The target is a rhodanese-like domain-containing protein from Malacoplasma iowae.

Target sequence: MKNITWKSVLEKQNKDNVIVDIRDKETFDQLKINNDVINLNKDMIDNNQINLDKSKKYYIYCNRGMKSKEITEKLSKMGYDTSNIEGGYQEYIKNKK

Starting antibody Fv, numbered sequentially along each chain: VH: EVQLVQSGAEVKKPGASVKVSCKASGYTYDDYIMYWVRQAPGQGLEWIGEIFFYDGSTNFNEKFKSRATLTVDTSTSTAYLELSSLRSEDTAVYYCARGDDFDYWGQGTLVTVSS VL: DIQMTQSPSSLSASVGDRVTITCKASQNTIGNFAWFQQKPGKAPKGLIRSVNILESGVPSRFSGSGSGTDFTLTISSLQPEDFATYYCQQDFGDTLTFGQGTKVEIK

Computed backbone of the complex, before any changes:
């Protein structure tokens, strides 16, 4: 499983390097870190609504960086190019400038 | 069918350490995180921390971070909580739990700290 | 840390009563809020996640409501198996925190 820091992923974010928030929709709608982040929450995953493009790179975060490791591993086994963002949202808010 | 079986009750003196085990059997393939929670007699629940089984990475409640160690042995599917420098207020039932919504709990391990 | 304060600490009720338990969080949990039930000598059991979503197998007499910092667990018609201690929980901050519990006893 691959891990990445917030600093590195924010420098890479574009149409082919996509940040994924796996938190509930309400949390995503209120606290997504920027407008280019997409949501892949538990309800979507449980219903097999995984609309990701295997040609892109995905950087996965949750609240504390633990549940996102599970999802990163799951998606990697499905053939997606995924990395876990260390420390999740809590790390992001500690390091914001 | 997921089961979490914990080690037996412990009696310790202040200043000692205790190591509680939690053996997982059965699977959910999505549940790689083990949570640790304690409950002092007649009191509420207190989160100690969490560990990711495959790489051993952890998060802790800051209250316990200096005294708690979480480890895993993937060959035996067993997680361990070690708590050092025990005090009387560490007397509690210690639980392991797994699942997104804390779906699976161990039976609990009573740790008694007394002189 | 987000502090969770439940009210009341305990209550006595009869079978068939409507029971309401409240929980106040020290900060907005943004829907990352759950309720647990615990019977004596047993591990806790999840009841409600995400403020108002019943866990699998939980009877429809249980409901959750609230937003921001103020949350409520309601049992519409108390049953004998509902006499237990109830805990609120948040999973939004750096740490998971639980309320101190509300014991529901038979009158």
């Amino acid at each position: 499983m691959k891990n990445i820091t917030w600093k590195s992923v924010l420098e890479k974010q574009n149409k082919d390097n996509v940040i994924v928030d796996i938190r509930d929709k309400e949390t995503f709608d209120q606290l997504k870190i920027n407008n280019d982040v997409i949501n892949l929450n538990k309800d979507m995953i449980d219903n097999n609504q995984i609309n990701l493009d295997k040609s892109k790179k995905y950087y996965i975060y949750c609240n504390r960086g633990m549940k996102s490791k599970e999802i990163t591993e799951k998606l990697s086994k499905m053939g997606y190019d995924t990395s876990n963002i260390e420390g999740g949202y809590q790390e992001y808010i500690k390091n914001k400038k | 069918e997921v089961q979490l079986v914990q080690s037996g009750a412990e009696v310790k003196k202040p200043g000692a350490s205790v190591k509680v085990s939690c053996k997982a059997s059965g699977y959910t393939y999505d549940d790689y995180i083990m949570y640790w929670v304690r409950q002092a007699p007649g009191q509420g629940l207190e989160w100690i921390g969490e560990i990711f089984f495959y790489d051993g990475s952890t998060n802790f409640n800051e209250k316990f971070k200096s005294r708690a160690t979480l480890t895993v042995d993937t060959s035996t599917s067993t997680a361990y909580l070690e708590l050092s420098s025990l005090r009387s207020e560490d007397t509690a039932v210690y639980y392991c739990a797994r699942g997104d919504d804390f779906d699976y709990w161990g039976q609990g391990t009573l740790v008694t700290v007394s002189s | 840390d987000i502090q969770m304060t439940q009210s009341p600490s305990s209550l006595s009720a009869s079978v068939g009563d409507r029971v309401t338990i409240t929980c106040k969080a020290s900060q907005n949990t943004i829907g990352n809020f759950a309720w647990f039930q615990q019977k004596p000598g047993k591990a806790p059991k999840g009841l409600i996640r995400s403020v108002n979503i019943l866990e699998s197998g939980v009877p429809s007499r249980f409901s959750g409501s609230g937003s921001g910092t103020d949350f409520t667990l309601t049992i519409s018609s108390l049953q004998p198996e509902d006499f237990a201690t109830y805990y609120c929980q948040q999973d939004f901050g750096d740490t998971l925190t639980f309320g101190q519990g509300t014991k529901v006893e038979i009158k």

All structures here were modelled, so every effect on binding is a prediction, not a measurement.

## Mutant 1

The heavy chain received phenylalanine in place of Tyr35, arginine in place of Phe52 and asparagine in place of Asp55. Predicted binding was greatly reduced from the start, and no reliable pose emerged. In CDR-H2, Phe52 had rested against target Lys69 and Glu70, while Asp55 paired with that lysine. Adding a positive charge there while removing a negative one plausibly created repulsion.

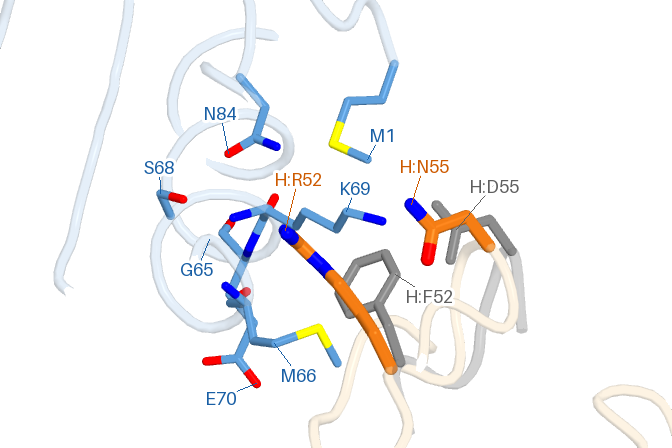
Heavy-chain Arg52 and Asn55 overlaid on the earlier pose near target Lys69 and Glu70, with old side chains gray, new ones orange and target residues blue. In every panel, a dashed line is a polar contact in that particular model; the text follows the consensus of the predictions, so the two can differ.

## Mutant 2

Tyrosine in place of heavy-chain Asp31, aspartate in place of heavy-chain Glu50 and tyrosine in place of light-chain Asp94 gave a poorer predicted binder than the start. Tyr31 reached target Glu73, Lys74 and Lys77, and Asp50 still paired with target Arg64 but lost contact with Met66. Tyr94 traded a salt bridge to target Lys94 for packing against Gln90. The added aromatic contacts apparently did not repay the losses.

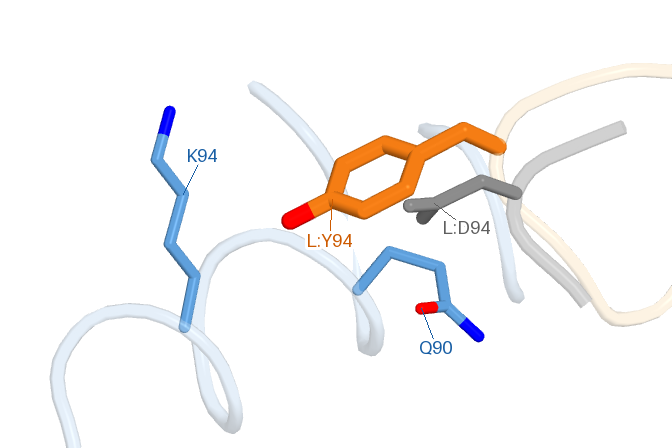
Tyrosine in place of light-chain Asp94, beside target Gln90 and Lys94.

## Mutant 3

Tryptophan in place of both heavy-chain Phe52 and light-chain Asp94, with glutamine in place of light-chain Leu96, was strongly disfavored by the calculation. The complex could not be modelled with confidence. Two bulky rings may have crowded the interface, and the charge that had paired with target Lys94 was gone.

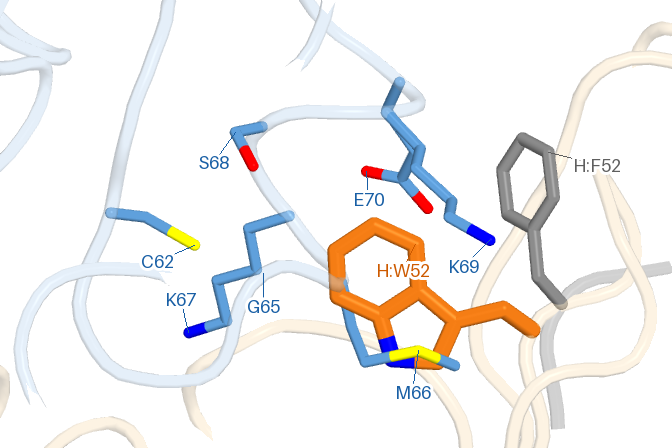
Heavy-chain Trp52 overlaid on the earlier pose near target Met66, Lys69 and Glu70.

## Mutant 4

With asparagine in place of heavy-chain Tyr35 and tryptophan in place of heavy-chain Phe52, predicted binding was sharply reduced. The pose was again uncertain. Tryptophan may be too large for the site against target Lys69 and Glu70. Alternatively, Tyr35, which only grazed target Lys67, may have supported the antibody's loops.

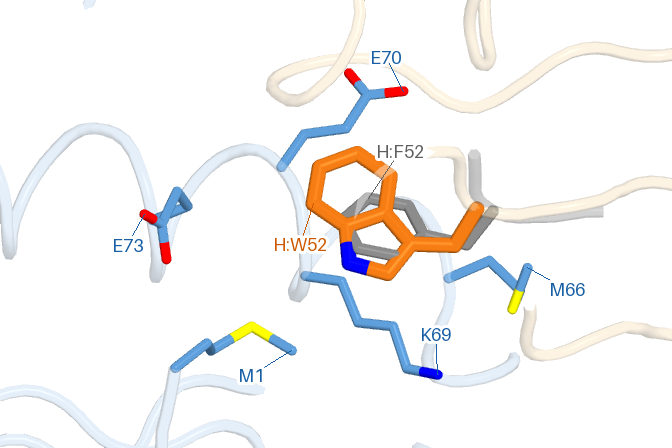
Tryptophan in place of heavy-chain Phe52, with target Met66, Lys69 and Glu70.

## Mutant 5

Glutamine in place of heavy-chain Tyr32, phenylalanine in place of heavy-chain Tyr35 and leucine in place of light-chain Ile30 made a much poorer predicted binder. Gln32 still held target Glu70 but lost the hydrogen bond to Lys77, and Leu30 no longer reached target Glu26. Target Lys67 also switched salt-bridge partners, from light-chain Asp91 to heavy-chain Asp100. Any of these shifts could have contributed.

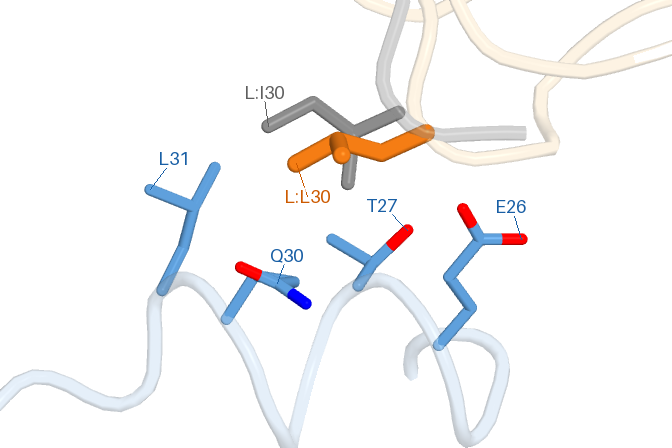
Leucine in place of light-chain Ile30, beside target Glu26, Thr27, Gln30 and Leu31.

## Mutant 6

Threonine in place of heavy-chain Asp55 and arginine in place of light-chain Ser50 were heavily disfavored, leaving no dependable pose. Threonine could not preserve the salt bridge to target Lys69. Ser50 had sat lightly against target Asp24, and a long arginine there might have met repulsion from nearby Lys42.

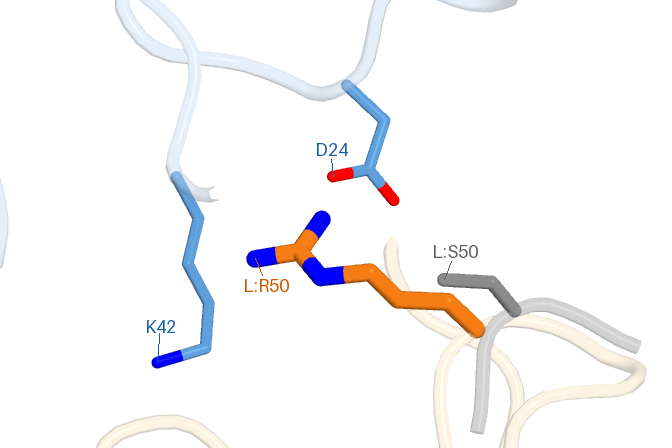
Light-chain Arg50 overlaid on the earlier pose near target Asp24 and Lys42.

## Mutant 7

Lysine in place of heavy-chain Phe52 came with aspartate in place of light-chain Asn32, and predicted binding was greatly reduced. No trustworthy pose was available to explain it. As in mutant 1, a positive side chain replaced the ring beside target Lys69, probably a poor match. Asn32's hydrogen bond to target Thr27 was also at risk.

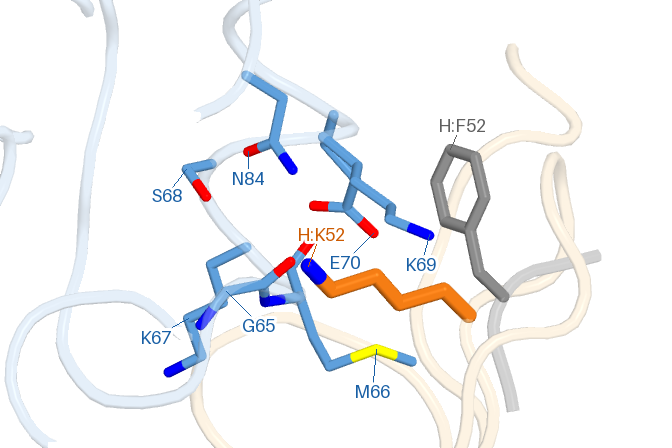
Heavy-chain Lys52 overlaid on the earlier pose near target Met66, Lys69 and Glu70.

## Mutant 8

The light chain took aspartate in place of Asn32 and serine in place of Asn52, giving a poorer predicted binder than the start. Position 52 had no lasting target contact either way. In CDR-L1, Asp32 lost the hydrogen bond to target Thr27, perhaps because it lacks asparagine's donor group. Heavy-chain Ile33 also let go of target Glu70, and new salt bridges to target Lys42 and Lys77 apparently did not compensate.

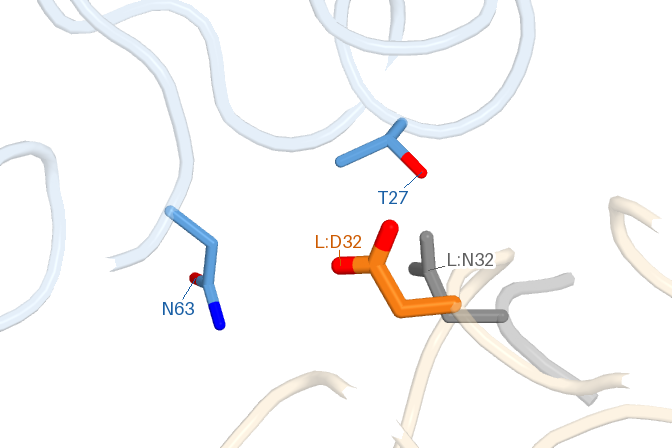
Aspartate in place of light-chain Asn32, beside target Thr27 and Asn63.

## Mutant 9

Glycine in place of heavy-chain Ser57 and phenylalanine in place of light-chain Ile30 greatly improved predicted binding. Phe30 kept the backbone hydrogen bond to target Thr27 and lay against Thr27, Gln30 and Leu31, suggesting that a flat ring suits this helix surface. Light-chain Asn32 gained a hydrogen bond to target Asn63. Gly57 gave up one to target Lys69 but may have relaxed CDR-H2. Neither mutation was tested alone, and both were carried forward in the best design so far.

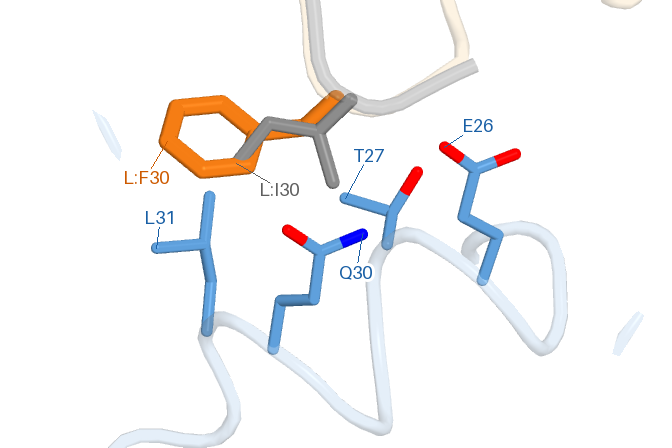
Phenylalanine in place of light-chain Ile30, beside target Thr27, Gln30 and Leu31.

## Mutant 10

Glutamate in place of light-chain Asn32, with glutamine in place of light-chain Glu55, was disfavored relative to mutant 9. Glu32 kept the hydrogen bond to target Thr27 but lost the one to Asn63, and its charge sat near target Asp24, where repulsion was likely. Position 55 made no steady target contact before or after.

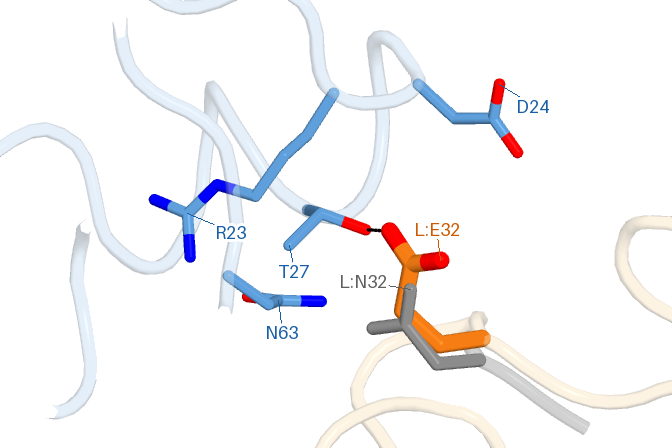
Glutamate in place of light-chain Asn32, near target Asp24, Thr27 and Asn63.

## Mutant 11

Glutamate in place of light-chain Asn32, now with alanine in place of light-chain Val51, produced a much poorer predicted binder. Glu32 touched target Asn63 but made neither of asparagine's hydrogen bonds. Position 51 had no stable target contact, so any effect there was probably indirect, perhaps through loop support.

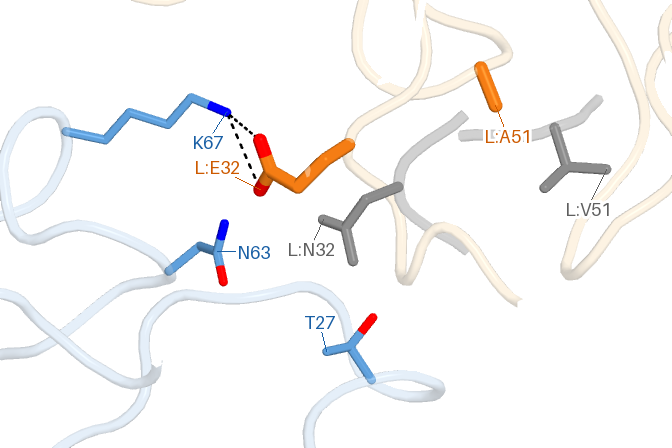
Light-chain Glu32 and Ala51, with target Thr27, Asn63 and Lys67.

## Mutant 12

With aspartate in place of heavy-chain Gly57 and tyrosine in place of light-chain Asp91, predicted binding was sharply reduced and the pose was unresolved. From CDR-L3, Asp91 had formed salt bridges with target Arg64 and Lys67, plus backbone hydrogen bonds with Asn63 and Arg64. A bulky neutral ring probably disrupted that network, though Asp57 may also have contributed.

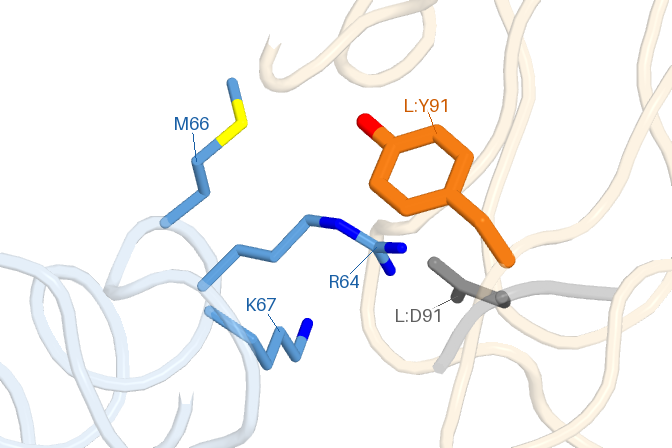
Tyrosine in place of light-chain Asp91, with target Arg64, Met66 and Lys67.

## Mutant 13

Serine in place of both heavy-chain Asp100 and light-chain Asp94, with valine in place of light-chain Thr29, gave a better predicted binder than mutant 9. In CDR-H3, Ser100 lost the salt bridge to target Lys42 but kept the backbone hydrogen bond to Lys67 and packed against it. It also removed a negative charge near target Glu70, a relief that may have outweighed the loss. Ser94 gave up the salt bridge to target Lys94, and Val29 made no steady contact. All three were carried forward in the best design so far.

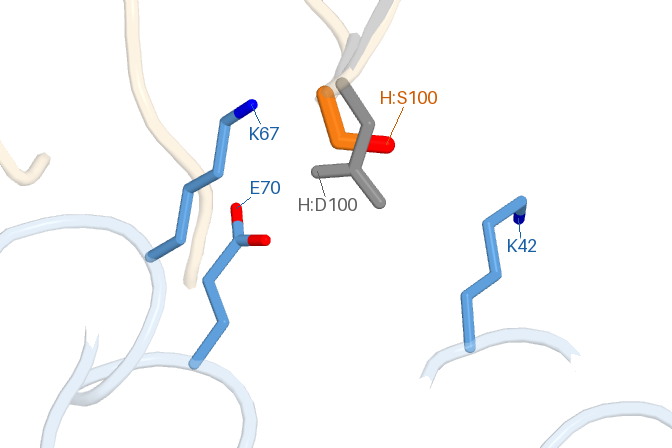
Serine in place of heavy-chain Asp100, beside target Lys42, Lys67 and Glu70.

## Mutant 14

Leucine in place of heavy-chain Glu50, alanine in place of heavy-chain Asp55 and leucine in place of light-chain Gly93 were strongly disfavored against mutant 13. No convincing pose formed. Nonpolar side chains could not maintain the salt bridges to target Arg64 and Lys69, and Leu93 may have strained CDR-L3.

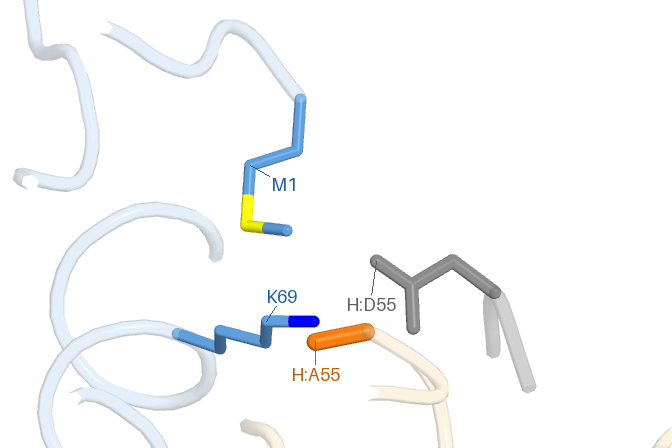
Heavy-chain Ala55 overlaid on the earlier pose near target Met1 and Lys69.

## Mutant 15

Glutamine in place of heavy-chain Phe52 and glutamate in place of heavy-chain Asp55 greatly reduced predicted binding. Glu55 preserved the salt bridge to target Lys69. However, where Phe52 had packed against target Met1, Met66, Lys69 and Glu70, Gln52 only brushed the last three. Lost aromatic packing therefore seemed the likelier cause.

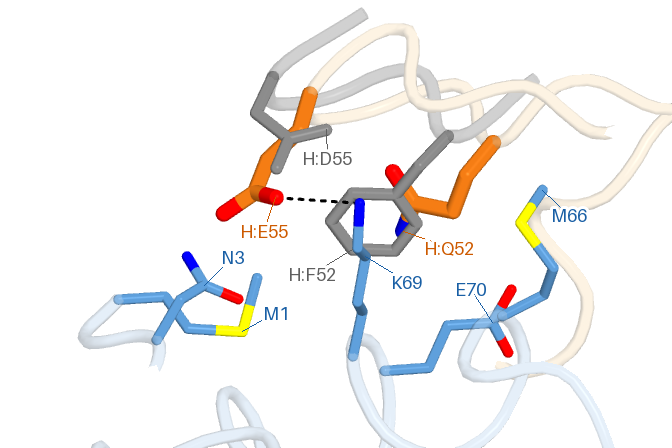
Heavy-chain Gln52 and Glu55, beside target Met1, Met66, Lys69 and Glu70.

## Mutant 16

The light chain received aspartate in place of Asn28, phenylalanine in place of Asn32 and arginine in place of Ser94. This was a poorer predicted binder than mutant 13. Phe32 lay against target Arg23, Thr27 and Asn63 but could not supply asparagine's hydrogen bonds. Arg94 approached the like charge of target Lys94, and Asp28 lost a faint contact with target Gln30. Missing hydrogen bonds and repulsion probably outweighed the new packing.

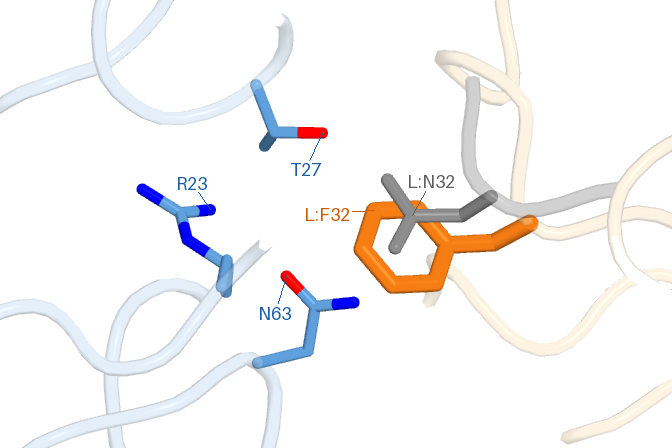
Phenylalanine in place of light-chain Asn32, beside target Arg23, Thr27 and Asn63.

## What the predictions favor

Mutant 13 was the best design overall, a far better predicted binder than the start, with a confidently modelled interface. It carried heavy-chain Gly57 and Ser100 with light-chain Val29, Phe30 and Ser94.

Final sequence: VH: EVQLVQSGAEVKKPGASVKVSCKASGYTYDDYIMYWVRQAPGQGLEWIGEIFFYDGGTNFNEKFKSRATLTVDTSTSTAYLELSSLRSEDTAVYYCARGSDFDYWGQGTLVTVSS VL: DIQMTQSPSSLSASVGDRVTITCKASQNVFGNFAWFQQKPGKAPKGLIRSVNILESGVPSRFSGSGSGTDFTLTISSLQPEDFATYYCQQDFGSTLTFGQGTKVEIK

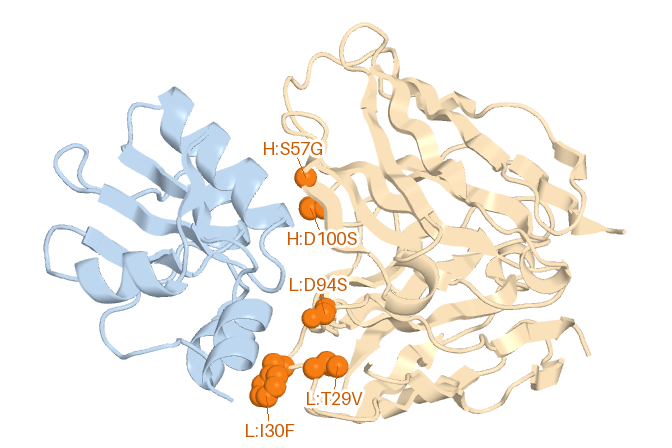
The whole final complex, with the target pale blue, the binder pale orange and side chains that differ from the start as orange spheres.

On the heavy chain, the predictions favor hydrophobic Ile33 and Phe52 against the target helix around Met66 and Glu70, flanked by acids at positions 50 and 55 for target Arg64 and Lys69. A small neutral residue appears to suit heavy-chain position 100. On the light chain, they favor aromatic Phe30 and Phe92 around target Leu31, an amide at position 32 for target Thr27 and Asn63, and Asp91 for target Arg64 and Lys67.

They disfavor positive, polar or larger replacements for heavy-chain Phe52, acids or phenylalanine at light-chain position 32, and removal of the acids facing target Arg64 and Lys69. The salt bridges to target Lys42 and Lys94, by contrast, appeared dispensable. Because every mutant combined several mutations, each of these single-position preferences remains an inference.